**Supplementary Note: Mutational analysis of a modelled antibody Fv against the adapter protein ClpS**

The target was ClpS, the ATP-dependent Clp protease adapter protein, which delivers substrates to the ClpAP protease in bacteria. Every binding label below comes from a computed prediction of the interface, and the structures were modelled too; nothing was measured.

Target sequence: MPQNKKSQKSDSGMGVDLLDKEKSKNKIQKPSKYQVIYYNDDFTPMDLVTISLCHFFHHSVEKATKITLDIHEKEKGIAGGPYSKEIADTKTLKVVQFFRRAGFPLLAKAEKVE

The binder was an antibody Fv with a heavy chain (HC) and a light chain (LC). Residues are numbered sequentially along each chain, not by an antibody scheme.

Starting design: VH: QVQLKESGPGLVAPSQSLSITCTVSGFSLTDHTVNWVRQPPGKGLEWLGMIDPGGDTDYNSALKSRLSISKDNSKSQVFLKMNSLHTDDTARYYCARVQRLGLGYWGQGTTLTVSS VL: DIQMTQSPASLSASVGETVTITCRASGNAGNFLAWYQQKQGKSPQLLVYYASRLADGVPSRFSGSGSGTQYSLKINSLQPEDFGSYYCQHQDFYTSTFGGGTKLEIK

In silico complex, binder last:
Amino acid sequence: MPQNKKSQKSDSGMGVDLLDKEKSKNKIQKPSKYQVIYYNDDFTPMDLVTISLCHFFHHSVEKATKITLDIHEKEKGIAGGPYSKEIADTKTLKVVQFFRRAGFPLLAKAEKVE
Amino acid sequence: QVQLKESGPGLVAPSQSLSITCTVSGFSLTDHTVNWVRQPPGKGLEWLGMIDPGGDTDYNSALKSRLSISKDNSKSQVFLKMNSLHTDDTARYYCARVQRLGLGYWGQGTTLTVSS
Amino acid sequence: DIQMTQSPASLSASVGETVTITCRASGNAGNFLAWYQQKQGKSPQLLVYYASRLADGVPSRFSGSGSGTQYSLKINSLQPEDFGSYYCQHQDFYTSTFGGGTKLEIK
């Protein structure tokens, strides 16, 4: 994942620079990026996991199947991202509601990309 | 073995309220979503609403102002209430449990007649 | 809410024939489309979920298909026990809508 490269610099030019050296040390701080993680469990059917990945994250069946297998084998997997925090939180909420209303305990979380 | 059974008053006068109970067995209401569906005599199925494991509900938008769904997890019961009954509310009322992405388990239904 | 227009409203067919029942959604249903069979005097039974997946125990002569706004239930080699009514249902796990139903009569 790309790292945020811009940060606000605290040095506001209290030194001596009057022109080019007066460049604001305040960089535009890029918003943190988030990804949605699915966690494996012993109850949620793999086909339902694949369906949810196609629906909420717009993956092809092929990619969704690969992610589903990764979750099963590695106990978790990236369902989608990077997103803004707001988008990741919304997708996470909708995914969890989908599984709970389908009767399954699948855990999903919005996690910061570092 | 999953089972659902509806029970209700059978006959109710117009403008009164309906209360129907769905008693479930073979599963926990903390793990599964239950839906309510009705069927007027000789007509098709109409979805009324649902209650999920967390107790959150959603309703048919046309009936939402008159409907209330609640549950008691410890008694394995789901409740449907409908206010301001009309003769058009005469129907067989079902509760059904979600299985995957469909209503895989249904009660036998209970008939409500709204008549003066 | 997405509305479901189911057709035909009634259908007569002979044993051994293939029949198709259709549902049209007023907007993209996202394949969240189920099919039910209801025999007279009985509760509905799930046949198909997610547009094309057969529920457990459903004979392979039943098949669902479609995407977007157009969905179909096909019954190959119709059997006498297939008599009854059929309903489609869309749900997005927030709201739900049934189609108007199809009454299938076996000649």

The modelled site combined helical residues (D47, L48, I51, H55, K94, Q97, F98, R100, R101, A102) with loop residues P45, G103 and F104. It thus offered a greasy patch around L48, I51 and F98, a basic patch at R100 and R101, and an acidic residue, D47. In the starting design, HC D52 and D58 formed salt bridges with target R101, HC R100 and LC R53 did so with D47, and HC L101 and LC F32 covered the greasy patch. Each design was compared with the running best, called the template, which was replaced only when a design was predicted to be better.

1. The first design carried HC D52->H, in CDR-H2. With this mutation engineered in, the target was predicted to find the binder an essentially unchanged partner, and the template stayed. D52 had formed a salt bridge with target R101; H52 kept contact with R101 through an H-bond. That polar replacement probably made up for the lost charge pairing.

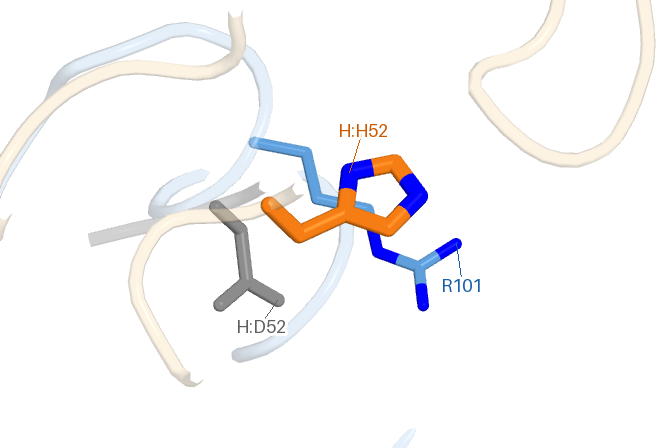
Close-up of HC D52->H beside target R101, with the old side chain in gray, the new one in orange and the target in blue. The close-ups each come from a single predicted structure, whose polar contacts are dashed; the text follows the consensus of the predictions, so the two can differ.

2. The second design placed a different residue at the same position, HC D52->L. Per the model, binding relative to the template moved sharply downward, and the mutation was dropped. The salt bridge to R101 disappeared and L52 had no reliably placed contact. A greasy side chain can neither pair nor H-bond with an arginine, which probably explains the loss.

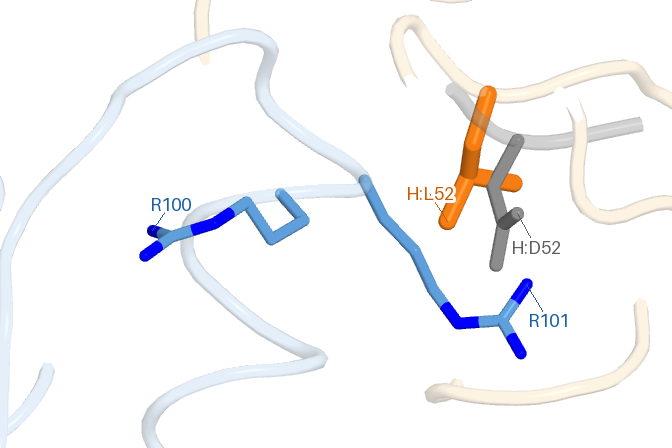
Close-up of HC D52->L with target R100 and R101.

3. This design combined HC D58->E (CDR-H2) with LC Y50->F (CDR-L2). The prediction was that the pair strengthened binding by a large margin, and it became the template. E58 kept the salt bridge to target R101 and added packing against it, while F50 moved from I51 to D47 as the pose shifted. The longer acid may have covered R101 better, but the two mutations were not separated.

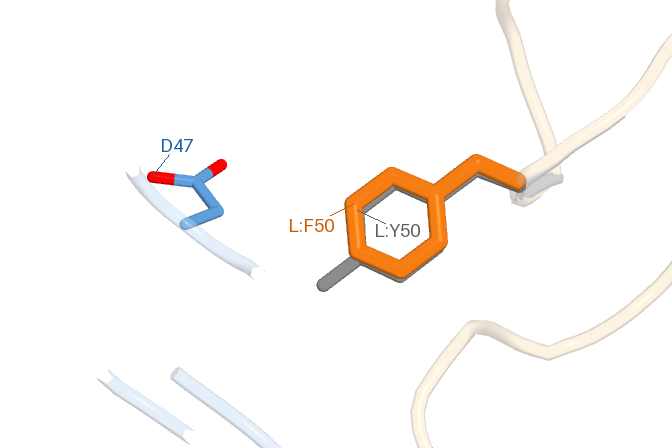
Close-up of LC Y50->F with target D47, the old binder laid onto the new pose.

4. Here HC P53->D was combined with HC E58->D, which restored the starting residue at position 58. Binding to the target was predicted to deteriorate greatly, and the template was kept. D53 gained a salt bridge with target R100, and D58 kept its own with R101 but lost the packing. LC F93 also lost its backbone H-bond to R101. An added charge pair evidently did not offset the other changes, though neither mutation can be blamed alone.

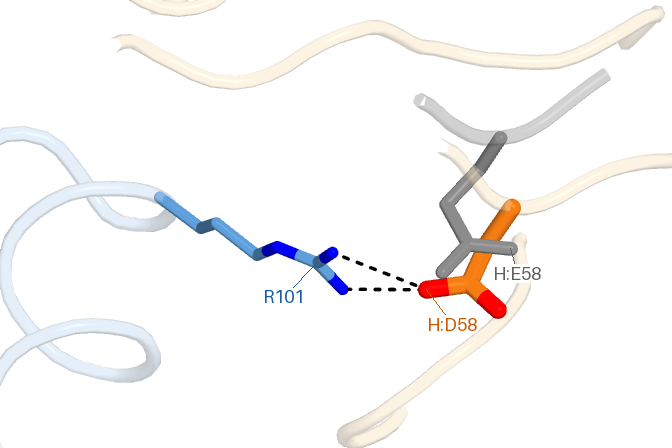
Close-up of HC E58->D beside target R101.

5. The next design carried LC F50->R alone. Owing to this mutation, the complex was predicted to weaken greatly, and F50 was retained. R50 formed a salt bridge with target D47 and also touched I51, yet the pose shifted and HC D52 and D56 lost their H-bonds to Q97. LC R53 already paired with D47, so a second arginine was probably redundant there and costly beside greasy I51.

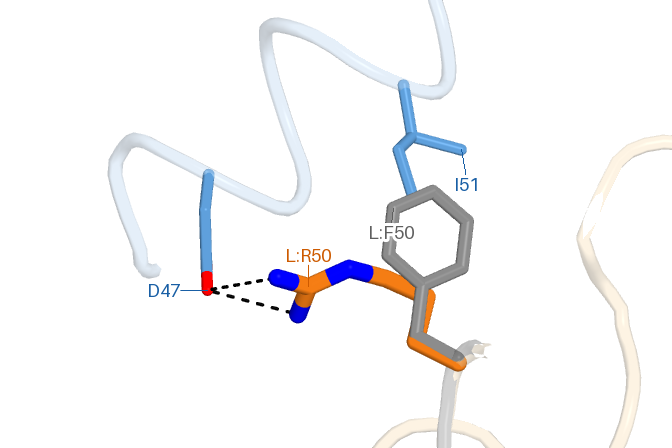
Close-up of LC F50->R with target D47 and I51, the old binder laid onto the new pose.

6. HC D31->Y, in CDR-H1, was tested by itself. Its predicted binding outlook was positive, a plain improvement, and Y31 entered the template. Neither side chain did much at the interface: D31 sat at the fringe of target R100, and Y31 at the fringe of R100 and G103. Elsewhere, HC R100 regained packing on P45 and HC L101 reached F98, while H-bonds to Q97 were lost. The contacts do not clearly explain the gain.

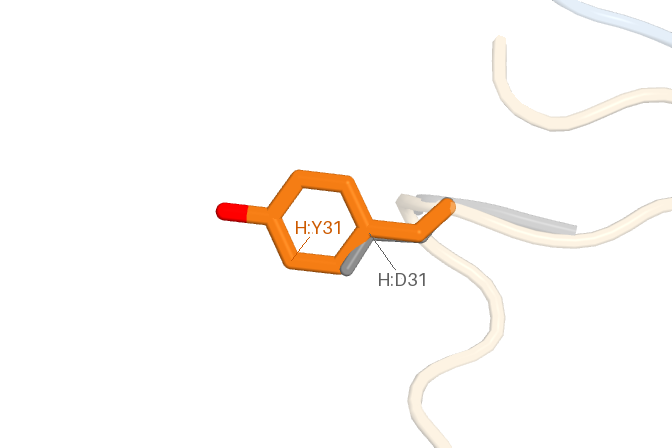
Close-up of HC D31->Y, the old binder laid onto the new pose, with no target residue near enough to be drawn.

7. This design paired HC Y31->D, a return to the earlier residue, with HC L101->G in CDR-H3. With both engineered in, the target was predicted to find the binder a far looser partner, and the template stayed. L101 had covered target L48, I51 and F98; G101 kept only a backbone-to-backbone H-bond with A102. Losing that greasy side chain probably mattered, although Y31->D may have contributed.

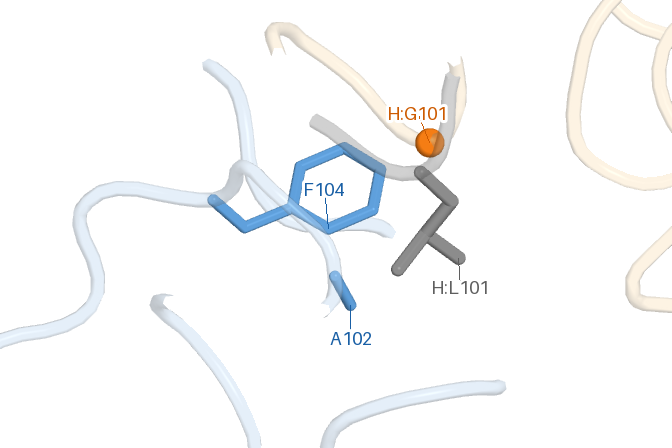
Close-up of HC L101->G with target A102 and F104, the old binder laid onto the new pose.

8. Four mutations came together: HC R100->L, LC F32->Y, LC F93->M and LC Y94->E. Per the model, binding relative to the template moved neither up nor down, and none was kept. L100 lost the salt bridge to target D47 and the packing on P45. Y32 kept its packing and gained an H-bond to H55, M93 retained most of F93's contacts, and E94 exchanged Q97 for a salt bridge with K94. Gains and losses may have cancelled.

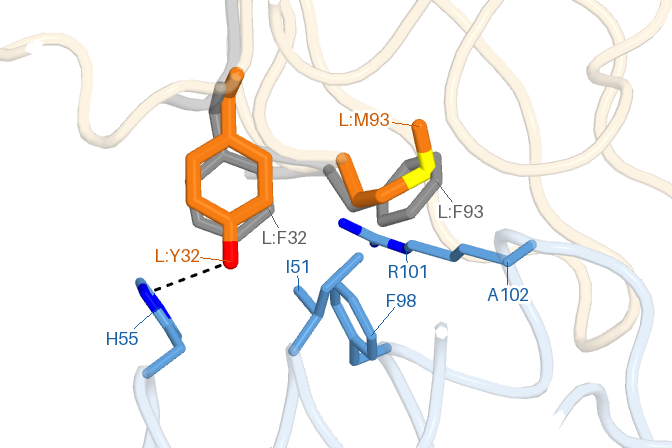
Close-up of LC F93->M and F32->Y with target I51, H55, F98, R101 and A102.

9. LC Y94->F, in CDR-L3, was tested alone. The prediction was that it left binding about unchanged, so Y94 remained. F94 lost the H-bond to target Q97 but still packed against Q97 and added K94. The hydroxyl therefore seemed to contribute little.

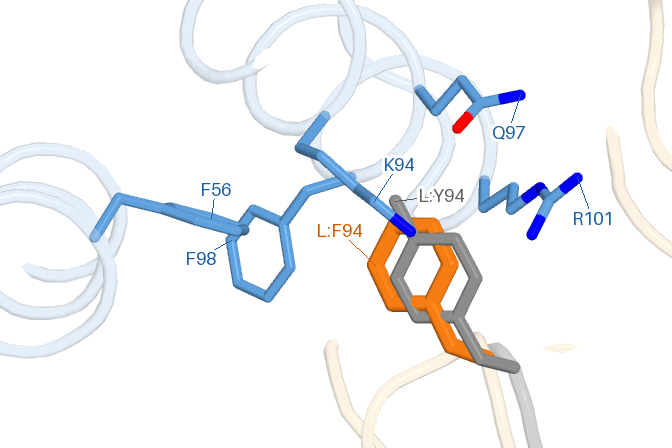
Close-up of LC Y94->F with target F56, K94, Q97, F98 and R101.

10. HC L101->Q was also tested alone. Binding to the target was predicted to deteriorate greatly, and L101 was kept. The packing on target L48, I51 and F98 vanished, and Q101 held only A102, partly through a backbone-to-backbone H-bond. A polar side chain was probably a poor match for this greasy patch.

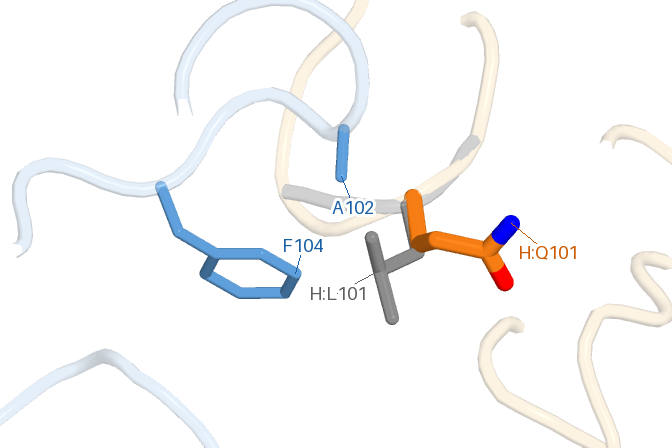
Close-up of HC L101->Q with target A102 and F104, the old binder laid onto the new pose.

11. This design joined HC G54->E (CDR-H2) with LC A55->Q, T95->S and S96->G. Owing to the set, the complex was predicted to strengthen plainly, and all four entered the template. G54 had made no lasting contact, whereas E54 formed a salt bridge with target R100, and HC T30 gained a backbone H-bond to the same residue. The three LC positions lacked lasting contacts before and after. E54 is the likeliest contributor, but it was not isolated.

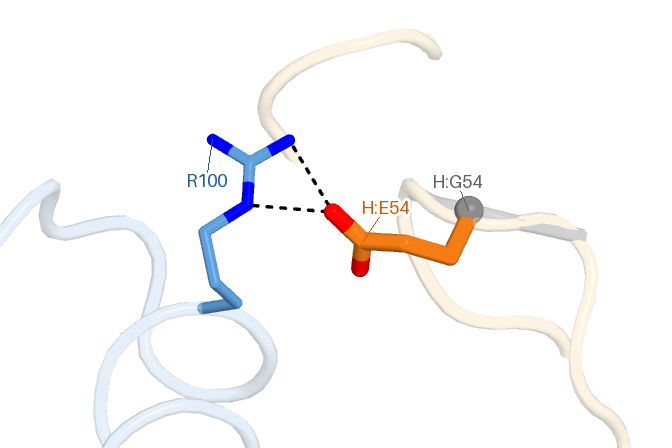
Close-up of HC G54->E beside target R100, the old binder laid onto the new pose.

12. LC G30->S, N31->K, F50->V and Y94->R were introduced together. Their predicted binding outlook was negative, a plain loss, and the template stayed. V50 still packed on target I51, but R94 lost Y94's contacts with Q97, and HC R100 lost both P45 and D47. A positive charge near K94 and R101 may have been unfavorable, though the set cannot be untangled.

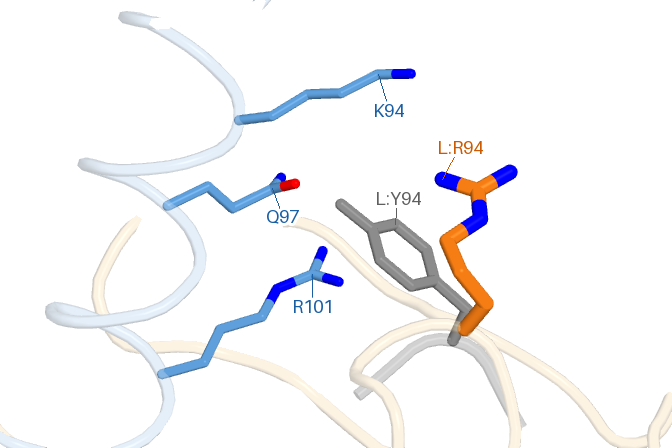
Close-up of LC Y94->R with target K94, Q97 and R101.

13. HC D52->E was combined with LC Y94->L. With both engineered in, the target was predicted to find the binder a far looser partner, and neither was kept. E52 lost the salt bridge and packing on target R101 despite keeping the charge, and L94 lost Q97. The extra length of glutamate may have suited this spot poorly, but Y94->L was a possible contributor.

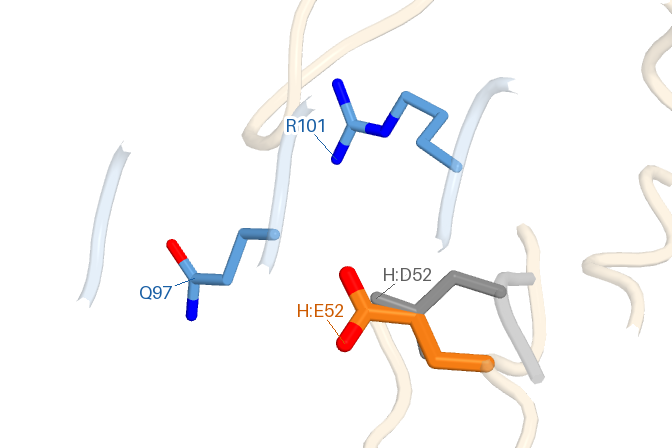
Close-up of HC D52->E with target Q97 and R101.

14. HC M50->E (CDR-H2) was combined with LC F50->H. Per the model, binding relative to the template moved sharply downward, and both were dropped. E50 gained a salt bridge with target R101, but HC D52 lost its own, and HC T30 lost its H-bond to R100. H50 still touched I51. The new acid may simply have displaced D52 from R101; the share of F50->H is unknown.

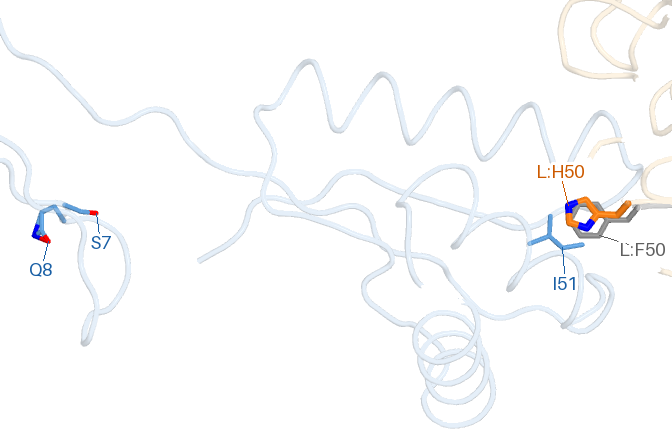
Close-up of LC F50->H with target S7, Q8 and I51.

15. HC V98->Q, in CDR-H3, was tested alone. The prediction was that it left binding about unchanged, and V98 stayed. V98 had packed on target A102, while Q98 only grazed A102 and R101. A new backbone-to-backbone H-bond between HC R100 and A102 may have compensated.

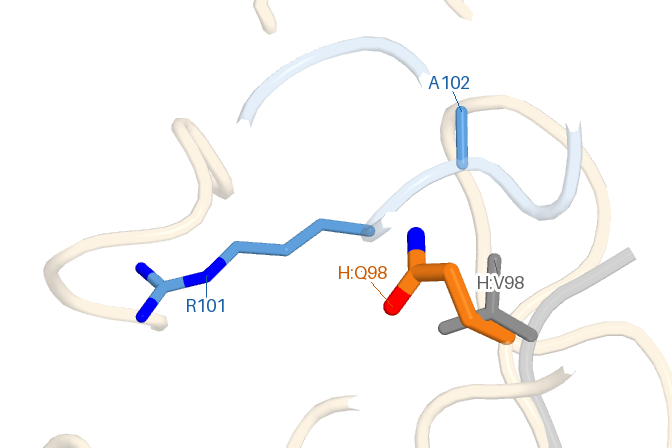
Close-up of HC V98->Q with target R101 and A102.

16. LC S52->T (CDR-L2) was paired with LC Y94->I. Binding to the target was predicted to persist about unchanged, so the template stayed. Position 52 made no lasting contact with either residue. I94 gave up the H-bond and packing on target Q97 for a marginal touch on R101, which suggests that Y94's contacts were worth little.

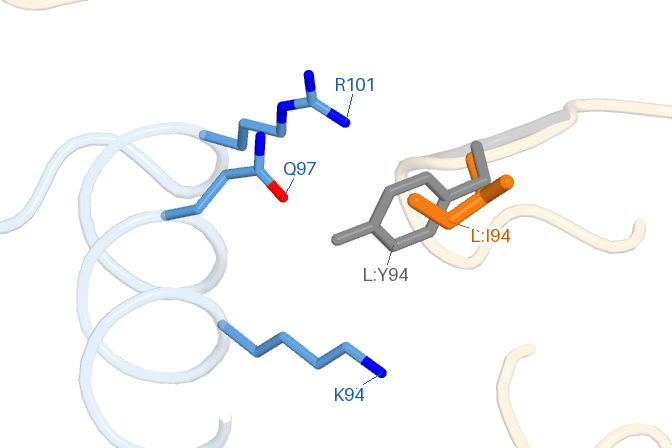
Close-up of LC Y94->I with target K94, Q97 and R101.

17. LC F32->Q, in CDR-L1, was tested alone. Owing to this mutation, the complex was predicted to weaken greatly, and F32 was retained. F32 had packed on target I51, H55 and F98, whereas Q32 held nothing lasting. The pose shifted, and HC R100 lost P45 and D47. Replacing an aromatic ring with a polar side chain probably uncovered the greasy patch.

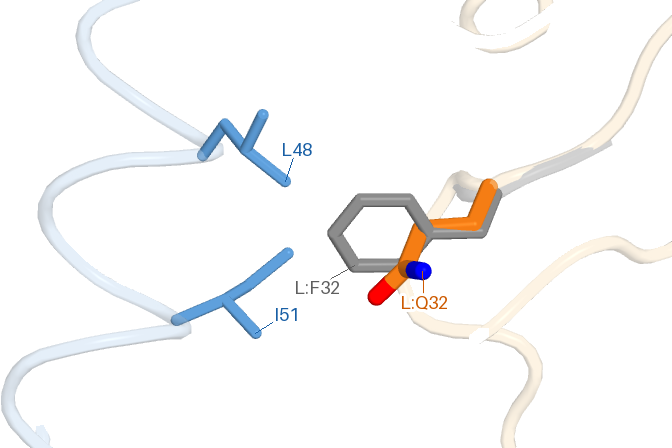
Close-up of LC F32->Q with target L48 and I51, the old binder laid onto the new pose.

18. HC H32->Y was combined with LC G30->T, N31->M and F93->L. The predicted binding outlook was negative, a plain loss, and the template was unchanged. Y32 gained packing on target G103, and L93 kept F93's contacts with F98, R101 and A102, including the backbone H-bond. The listed contacts do not explain the decline.

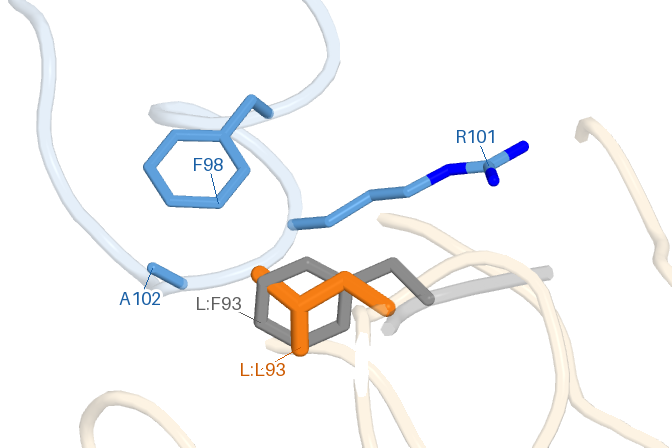
Close-up of LC F93->L with target F98, R101 and A102.

The overall best was therefore the design from paragraph 11, predicted to bind far better than the start. It carried HC D31->Y, G54->E and D58->E, and LC Y50->F, A55->Q, T95->S and S96->G.

Final design: VH: QVQLKESGPGLVAPSQSLSITCTVSGFSLTYHTVNWVRQPPGKGLEWLGMIDPEGDTEYNSALKSRLSISKDNSKSQVFLKMNSLHTDDTARYYCARVQRLGLGYWGQGTTLTVSS VL: DIQMTQSPASLSASVGETVTITCRASGNAGNFLAWYQQKQGKSPQLLVYFASRLQDGVPSRFSGSGSGTQYSLKINSLQPEDFGSYYCQHQDFYSGTFGGGTKLEIK

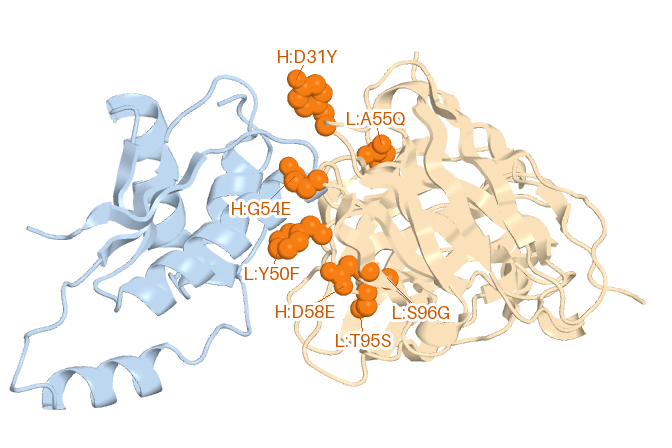
The whole final complex, with the target in pale blue, the binder in pale orange and the side chains that differ from the start as orange spheres.

**What this target wants from a binder**

The predictions favored a greasy core flanked by well-placed acids. At HC 101, leucine over target L48, I51 and F98 was strongly preferred; glutamine alone was far worse, as was glycine in a pair. LC 32 needed an aromatic ring: glutamine failed, while tyrosine was tolerated within a neutral set. At LC 50, phenylalanine was favored over arginine; histidine and valine appeared only in losing combinations.

Around target R100 and R101, placement mattered as much as charge. HC D52 could become histidine but not leucine, and glutamate fared badly in a pair. Glutamates at HC 54 and 58 arrived with improvements, though never in isolation. Acids at HC 50 and 53 formed salt bridges yet came in losing pairs, so a new charge pair alone is no promise of better binding.

HC Y31 was favored for reasons the contacts leave open. HC V98 and LC Y94 were more forgiving: glutamine was tolerated at the first, and phenylalanine, or isoleucine in a pair, at the second, although arginine there came with a loss. HC R100 paired with D47, but its replacement by leucine within a neutral set leaves its importance uncertain. The predictions thus favor keeping the greasy core intact and adding acids only where they leave existing contacts undisturbed.